Substitutions in a minibinder against Profftella HscB

The target is the co-chaperone protein HscB homolog from Profftella: MKNYFDFFNLPKCFNIDMDLLDKIYYNFQKKIHPDNFIQKSKIDQDASVKLSTYLNKAYSILKDPFLRSIYLCKLNGIDLNTKLNLNFSHDFLEQQMKWRETLSIIKNKKDKGKLEILSKKIRKISKKEMRIIENFINKNQYNSAILNIHKLMFLKKFNIEINNAFMLMNITQ

The starting binder is: MTKAEKFVDDFFKDFKKSGFDAAFERFKKFLEKKVKDLDEDEEDEIFDLLKKRKKKLSPELQDKVEEAVLYLYGLILALKQ

This is the structural model for those sequences.
């Protein structure tokens, strides 16, 4: 099997028709319904289970622009886990430390207003990084996208920390 | 004629003669015996040919061939473990 794009009859590129992907996914889900396999051989039942798992994995990867970008890098021989090729700037690493210090102060003061401001800022920066990734991938510059993919991973992890802080502030009120 | 071309051509000849349901059951049983002998390029060619031939059919028959393609994906996944 070639790849997930081929499975859904979609072009192998970043910019895919998301409404078409959803329509194909729903159509395929209906066709592989377990009731069609109840009175069939053991191999047919195993085929149904494995197909369902494959369909859901393929959809999850293609539906998310971030996961789709990582998958396109992989299809072009670029492994995300090549840590020796990462050259984060001093300014980027310092900013990560400052954001976590800021979050710690916000959490100690239980300042929901400042937490909202930080959350909006991180979402804006994350959108910018995703646009940079998209631009590199559209130009077939997969190696160039790897640094920005890792930057967005840091931002996604920090956004999880922010969301946890929101949940803790609601519980302790 | 490639192995994949022969398999797909025989399926569609059987389909025209006997109807889809009967032809698909025979195609399924044949592939269950042969799929372990196919390499990835031959599998991909079978999928490409089925999809290409599907486009020339009525909407109802396209839907049935799509279901067959999905079953073949599942069969390959099960037999490759």
């Amino acid at each position: 099997m070639k790849n997930y794009f081929d499975f859904f009859n979609l072009p192998k590129c970043f910019n895919i028709d998301m409404d078409l992907l959803d329509k194909i996914y729903y159509n395929f889900q209906k066709k592989i319904h377990p009731d069609n396999f109840i009175q069939k051989s053991k191999i047919d039942q195993d085929a149904s289970v494995k197909l369902s798992t494959y369909l859901n994995k393929a959809y999850s990867i293609l539906k998310d622009p971030f996961l789709r970008s990582i998958y396109l890098c992989k299809l072009n021989g670029i492994d995300l886990n090549t840590k020796l090729n990462l050259n984060f700037s001093h300014d980027f690493l310092e900013q990560q430390m400052k954001w976590r210090e800021t979050l710690s102060i916000i959490k100690n003061k239980k300042d929901k207003g400042k937490l909202e401001i930080l959350s909006k800022k991180i979402r804006k920066i994350s959108k910018k990084e995703m646009r940079i990734i998209e631009n590199f991938i559209n130009k077939n510059q997969y190696n160039s996208a790897i640094l920005n993919i890792h930057k967005l991973m840091f931002l996604k992890k920090f956004n999880i920390e922010i969301n946890n802080a929101f949940m803790l502030m609601n519980i302790t009120q | 004629m490639t192995k994949a071309e022969k398999f797909v051509d025989d399926f569609f000849k059987d389909f025209k003669k006997s109807g889809f349901d009967a032809a698909f059951e025979r195609f399924k049983k044949f592939l269950e015996k042969k799929v372990k002998d196919l390499d990835e390029d031959e599998e991909d060619e079978i999928f490409d040919l089925l999809k290409k031939r599907k486009k020339k059919l009525s909407p109802e028959l396209q839907d049935k061939v799509e279901e067959a393609v999905l079953y073949l994906y599942g069969l390959i996944l099960a037999l490759k473990q």

All structures here are computed, so every effect on binding is a prediction rather than a measurement.

Round 1. The substitutions are p.Lys28Arg + p.Glu32Lys, in binder helix 2. Lys28 forms a salt bridge with target Asp44, while Glu32 sits near that same negative charge. Carrying both, the design is probably a stronger binder than the starting one. Arg28 keeps the bridge, and Lys32 adds its own and hydrogen-bonds to target Ser41. Turning repulsion into attraction plausibly helps, though neither substitution is tested alone. This design becomes the parent.

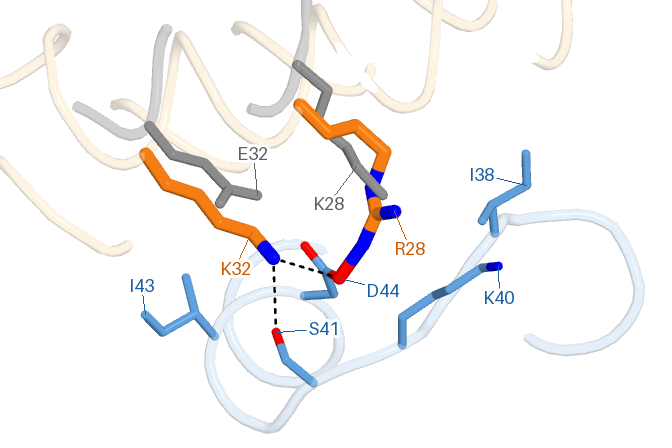
The p.Lys28Arg + p.Glu32Lys sites near target Ser41 and Asp44, with old side chains gray, new ones orange and target residues blue. These views use one predicted model apiece and draw its polar contacts as dashes; some don't hold up in repeat predictions, and the text doesn't count them.

Round 2. The substitution p.Glu25Asp shortens a helix 2 residue that grazes target Lys40. As a result, predicted affinity holds. Asp25 has no lasting contact, but there was apparently little to lose. The parent stays.

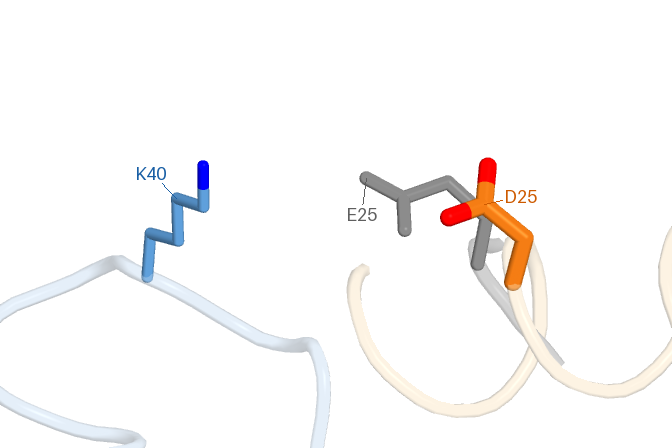
The p.Glu25Asp site beside target Lys40.

Round 3. In helix 3, p.Lys52Glu reverses a charge that has no consistent target partner. The variant is likely on par with the parent, which is kept. Glu52 finds no partner either, which probably explains the tolerance.

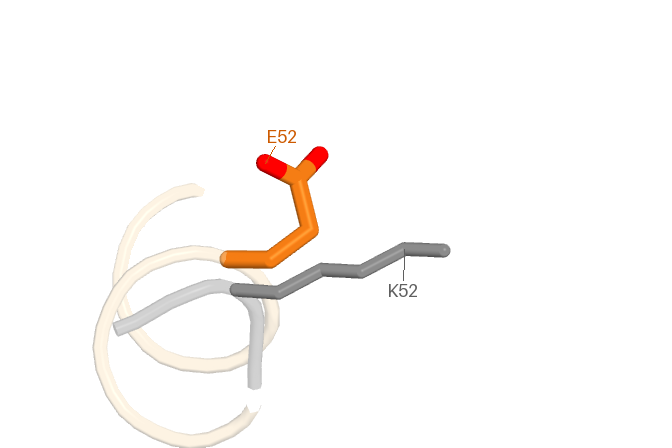
The p.Lys52Glu site, with no target residue close enough to draw.

Round 4. In helix 4, p.Glu66Asp shortens a residue that hydrogen-bonds to target Asn27, lies against Phe28 and pairs with Lys31. Carrying it, the design is probably a weaker binder than the parent. Asp66 only brushes Lys31, and a new bridge from binder Glu25 to target Lys40 does not compensate. Since the charge is unchanged, reach seems to matter.

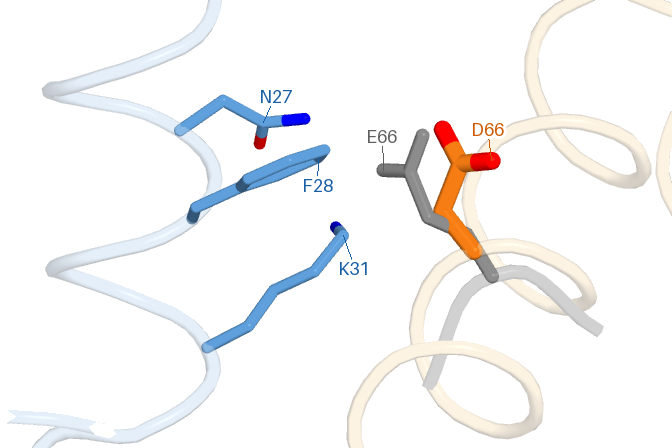
The p.Glu66Asp site with target Asn27, Phe28 and Lys31.

Round 5. The substitution p.Leu70Gln alters a helix 4 residue nestled among target Phe7, Phe28, Lys31, Ile32 and Leu51. Predicted affinity decreases sharply, and the complex cannot be modeled reliably. A polar amide is probably costly to bury in this largely hydrophobic pocket.

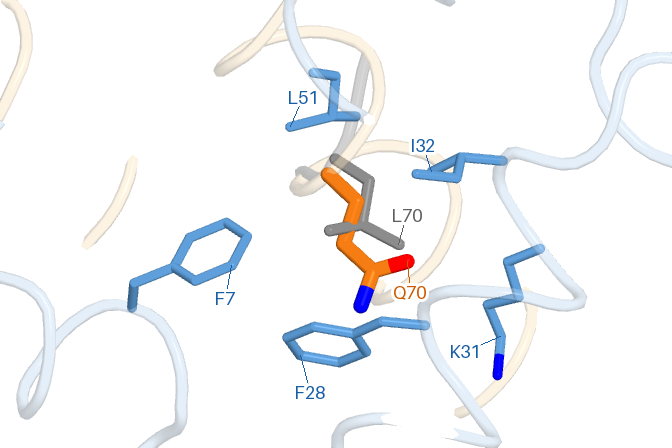
The p.Leu70Gln variant laid onto the parent's pose, among target Phe7, Phe28, Ile32 and Leu51.

Round 6. The pair is p.Phe47Gln + p.Tyr71Phe. Phe47 grazes target Met1, while Tyr71 rests on target Phe37 and hydrogen-bonds to Asp44. The variant is likely a much poorer binder than the parent. Gln47 still skims Met1, but Phe71 loses the hydrogen bond and the Phe37 packing. Hydrogen bonds to target Met1 and Asn27 also disappear elsewhere. The missing hydroxyl may be responsible, but Gln47 could equally disturb the binder's own packing.

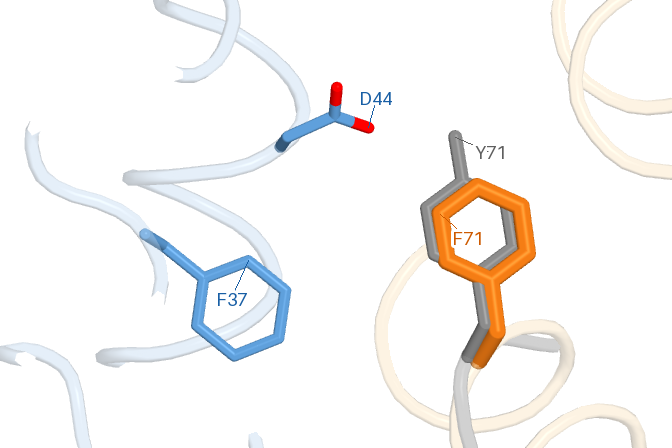
The p.Tyr71Phe site with target Phe37 and Asp44.

Round 7. The substitution p.Leu70Ala trims the leucine in the pocket around target Phe7, Phe28 and Ile32. Carrying it, the design is probably a far weaker binder than the parent. No dependable binding arrangement emerges. Alanine is nonpolar but small, so together with round 5 this suggests that the pocket needs both bulk and hydrophobicity.

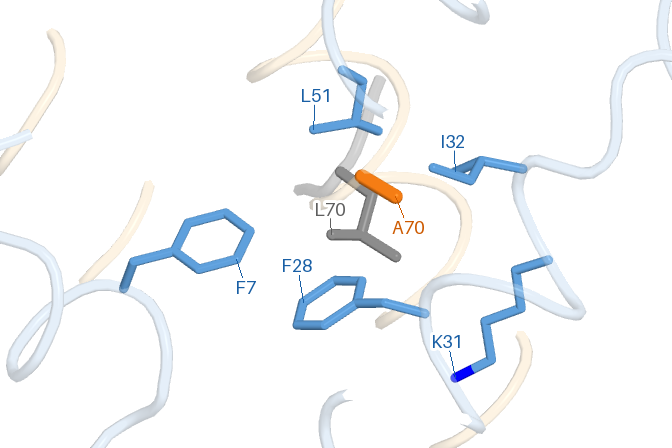
The p.Leu70Ala site with target Phe7, Phe28, Ile32 and Leu51.

Round 8. In helix 2, p.Phe24Met replaces a ring that leans on target Ile38. Predicted affinity holds, and the parent stays. Met24 makes no persistent contact, and binder Arg28 loses its bridge to target Asp44. The contacts do not explain why these losses cost so little.

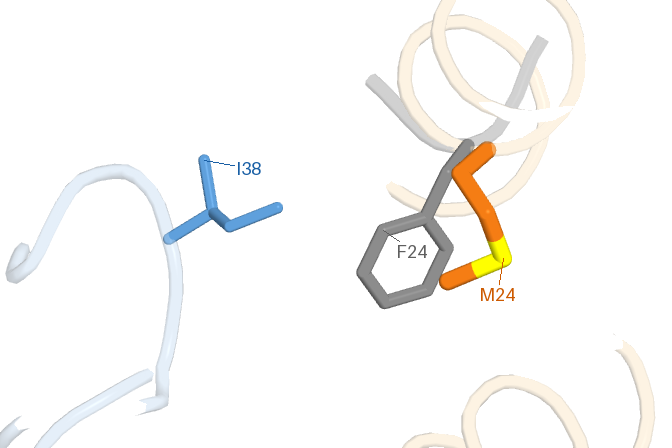
The p.Phe24Met site beside target Ile38.

Round 9. The substitution p.Arg28Glu reverses a charge paired with target Asp44. The variant is likely a far poorer binder than the parent, and its placement on the target is uncertain. Since round 8 tolerates losing this bridge, repulsion between the carboxylates is the likelier cause.

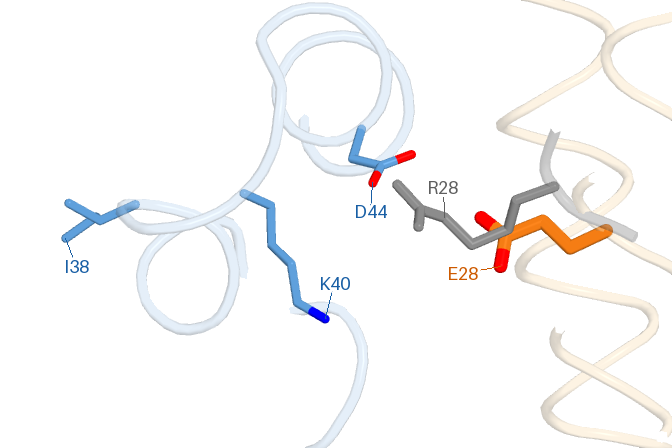
The p.Arg28Glu site with target Ile38, Lys40 and Asp44.

Round 10. The pair p.Gly74Met + p.Leu77Arg lies in helix 4. Gly74 lightly touches target Ala47 and Leu51, while Leu77 packs against target Met1, Lys50, Leu51 and Tyr54. Carrying both, the design is probably much weaker than the parent. The model settles on no reliable complex. Methionine may crowd a tight spot, and arginine puts charge on a hydrophobic patch near Lys50; either could suffice.

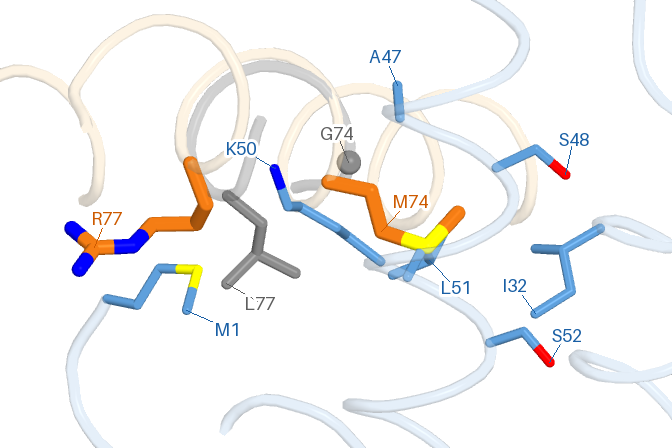
The p.Gly74Met + p.Leu77Arg variant laid onto the parent's pose, near target Met1, Ala47, Lys50 and Leu51.

Round 11. The substitutions are p.Tyr73Arg + p.Gly74Asp. Tyr73 covers target Met1 and Phe7, and Gly74 lies just off target Ala47 and Leu51. Predicted affinity decreases steeply, with no trustworthy docked structure. Both substitutions bring charge to nonpolar surface, and their effects cannot be separated. As in round 10, position 74 may lack room for a side chain.

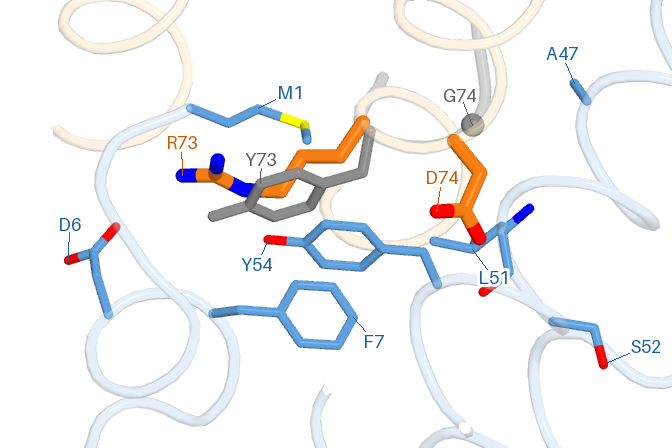
The p.Tyr73Arg + p.Gly74Asp variant laid onto the parent's pose, near target Met1, Phe7, Ala47 and Leu51.

Round 12. In helix 4, p.Glu67Phe replaces an acid in marginal contact with target Asn36. The variant is likely a better binder than the parent. Phe67 packs against target Lys31, Phe37 and Ile38. Binder Tyr71 now also reaches Ile38, and Glu25 pairs with target Lys40. The ring probably buries hydrophobic surface that glutamate left unused. This design becomes the parent.

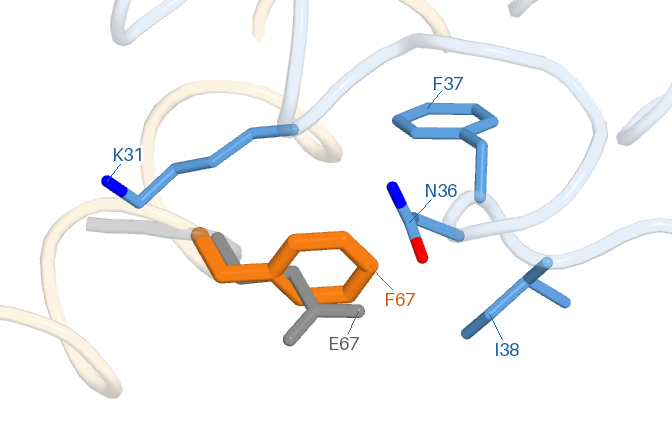
The p.Glu67Phe site with target Lys31, Asn36, Phe37 and Ile38.

Round 13. The pair is p.Glu25Lys + p.Glu66Gln. Glu25 bridges to target Lys40, while Glu66 packs against target Phe28 and Lys31 and pairs with the latter's charge. Carrying both, the design probably binds no differently from the parent, which is kept. Both bridges vanish, as does the one from binder Arg28 to target Asp44. Gln66, however, keeps the packing and hydrogen-bonds to target Asn9. With round 4, this suggests that length matters more than charge at 66.

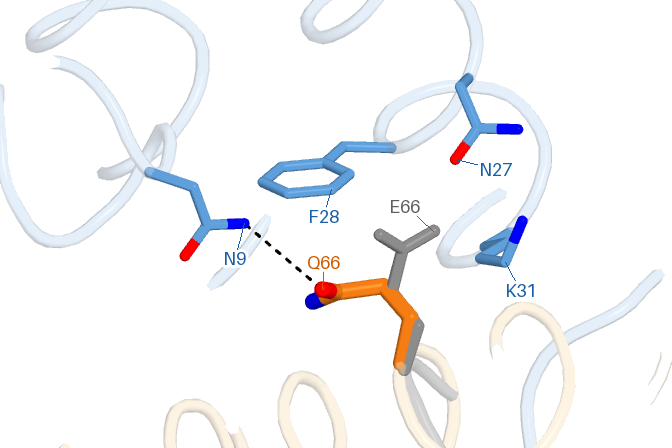
The p.Glu66Gln site with target Asn9, Asn27, Phe28 and Lys31.

Round 14. The substitution p.Phe24Leu removes the ring resting on target Ile38. As a result, predicted affinity decreases. Leu24 has no stable contact, binder Arg28 also leaves Ile38, and Glu25 loses target Lys40, despite gains at target Ser41 and Met1. The ring may organize this edge in the present parent. Methionine was tolerated in the previous one, so either the background or leucine's branched shape could matter.

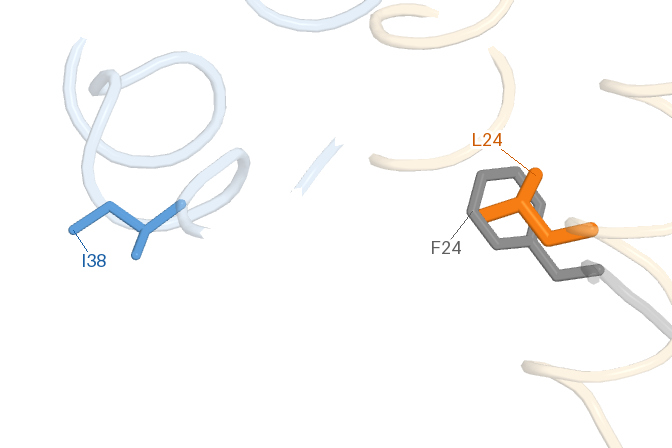
The p.Phe24Leu site beside target Ile38.

Round 15. The substitution p.Leu70Ala returns, now alongside Phe67, with Leu70 contacting target Phe7, Phe28, Lys31 and Ile32. The variant is likely a much poorer binder than the parent. Ala70 touches Phe7, Phe28 and Leu51 but misses Lys31 and Ile32, and helix 2 loses contacts with target Ile38 and Lys40. Phe67 apparently cannot make up for an underfilled pocket.

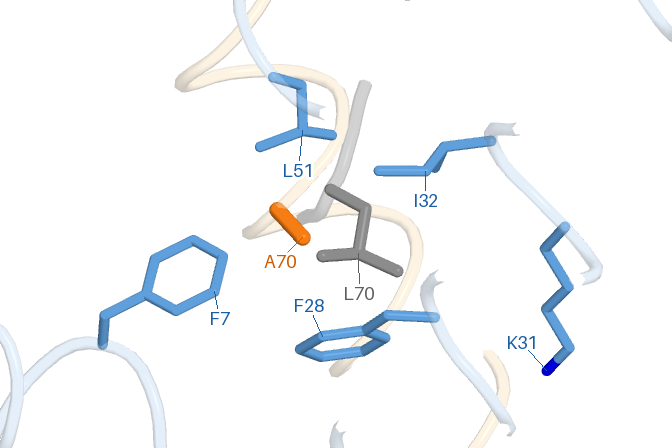
The p.Leu70Ala site with target Phe7, Phe28, Lys31, Ile32 and Leu51.

Round 16. The pair is p.Lys52Glu + p.Glu66Gln. Lys52 has no regular target contact, while Glu66 engages target Phe28 and Lys31. Carrying both, the design is probably far weaker than the parent. Glu52 remains without a partner, Gln66 only skims target Met1, Asp6, Phe7 and Phe28, and binder Phe67 leaves target Ile38. The binder seems to shift. Each substitution was tolerated in another context, and the contacts do not reveal why this combination is not.

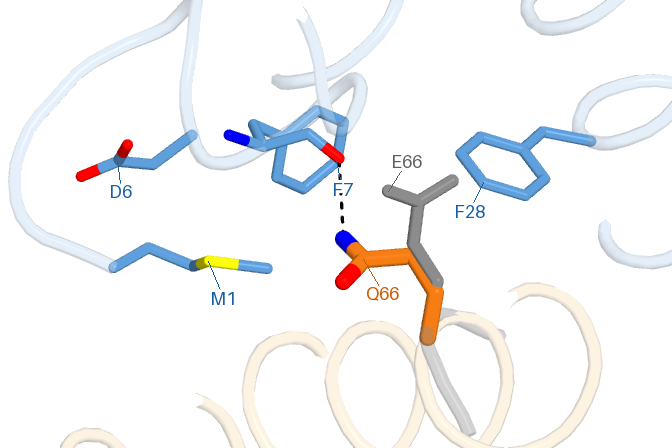
The p.Glu66Gln site near target Met1, Asp6, Phe7 and Phe28, with the parent laid onto the new pose.

Round 17. The substitutions are p.Glu66Met + p.Ala78Gln. Glu66 contacts target Phe28 and Lys31, and Ala78 fits against target Asp46 and Ala47. Predicted affinity decreases greatly, and the binding mode is left unresolved. Methionine gives up the polar tip at 66, while glutamine may be too large at 78. Neither can be singled out.

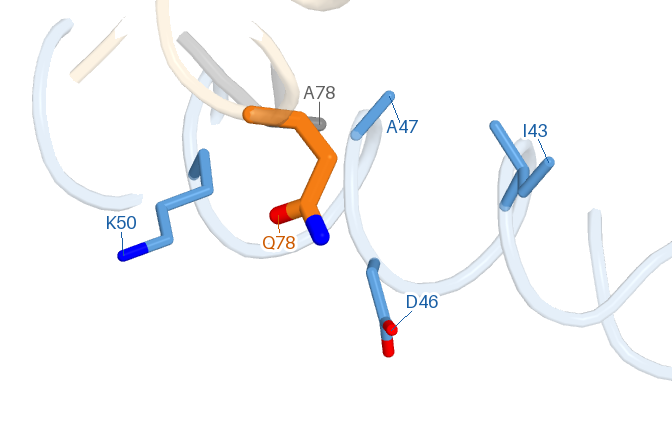
The p.Ala78Gln site with target Ile43, Asp46, Ala47 and Lys50.

Round 18. The pair is p.Glu25Asp + p.Glu43Lys. Glu25 bridges to target Lys40, and Glu43 grazes target Met1. The variant is likely a poorer binder than the parent. Neither new residue holds a contact. Binder Arg28 and Tyr71 leave target Ile38, while Lys32 and Ala78 pick up target Ile43. Round 13 tolerates losing the Lys40 bridge, so reduced Ile38 packing or the new charge at 43 may matter more.

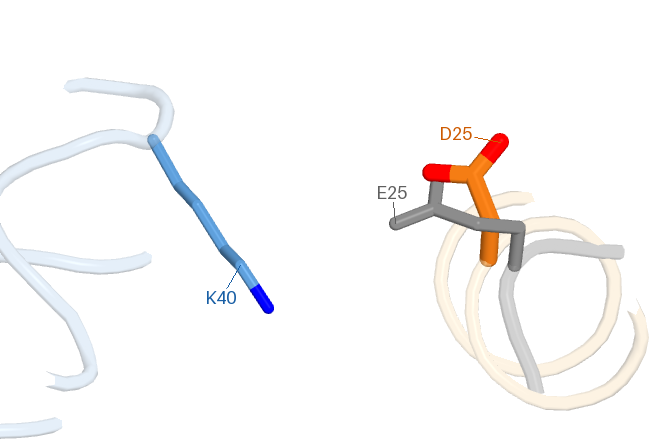
The p.Glu25Asp site beside target Lys40.

The best design is that of round 12, carrying p.Lys28Arg + p.Glu32Lys + p.Glu67Phe, and it is predicted to bind far better than the starting one. Its sequence is: MTKAEKFVDDFFKDFKKSGFDAAFERFRKFLKKKVKDLDEDEEDEIFDLLKKRKKKLSPELQDKVEFAVLYLYGLILALKQ

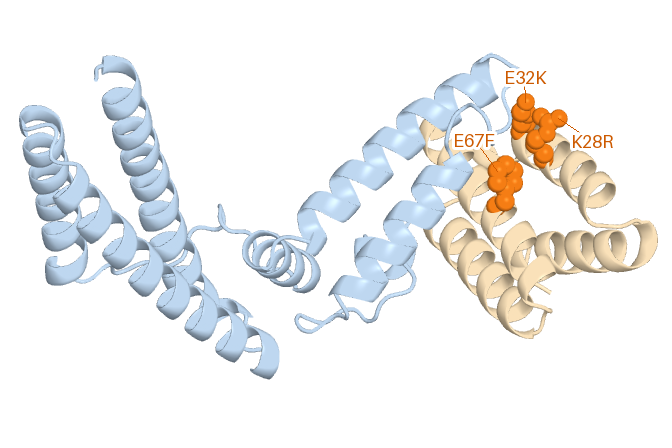
The final complex, with the target pale blue, the binder pale orange and the substituted side chains as orange spheres.

The predictions favor a hydrophobic face on binder helix 4. Position 70 needs a leucine-sized nonpolar side chain among target Phe7, Phe28 and Ile32, and position 67 benefits from an aromatic ring against target Phe37 and Ile38. Binder Tyr71, Tyr73 and Leu77 extend this face, with small residues at 74 and 78. These are best retained, although they were only changed in pairs.

Around that face, the predictions favor positive residues at binder positions 28 and 32, facing target Asp44, and a long polar side chain at 66, most safely glutamate, against target Phe28 and Lys31. Binder Phe24 is worth keeping on target Ile38. Salt bridges from binder Asp48, Lys51 and Asp63 to target Lys2, Asp6 and Lys31, respectively, are modeled but untested. Avoid an acid at 28, shortening at 66 or 70, and polar or charged groups in place of the hydrophobic contacts. Positions 25 and 52 look permissive, but substitutions tolerated there need rechecking in each new combination.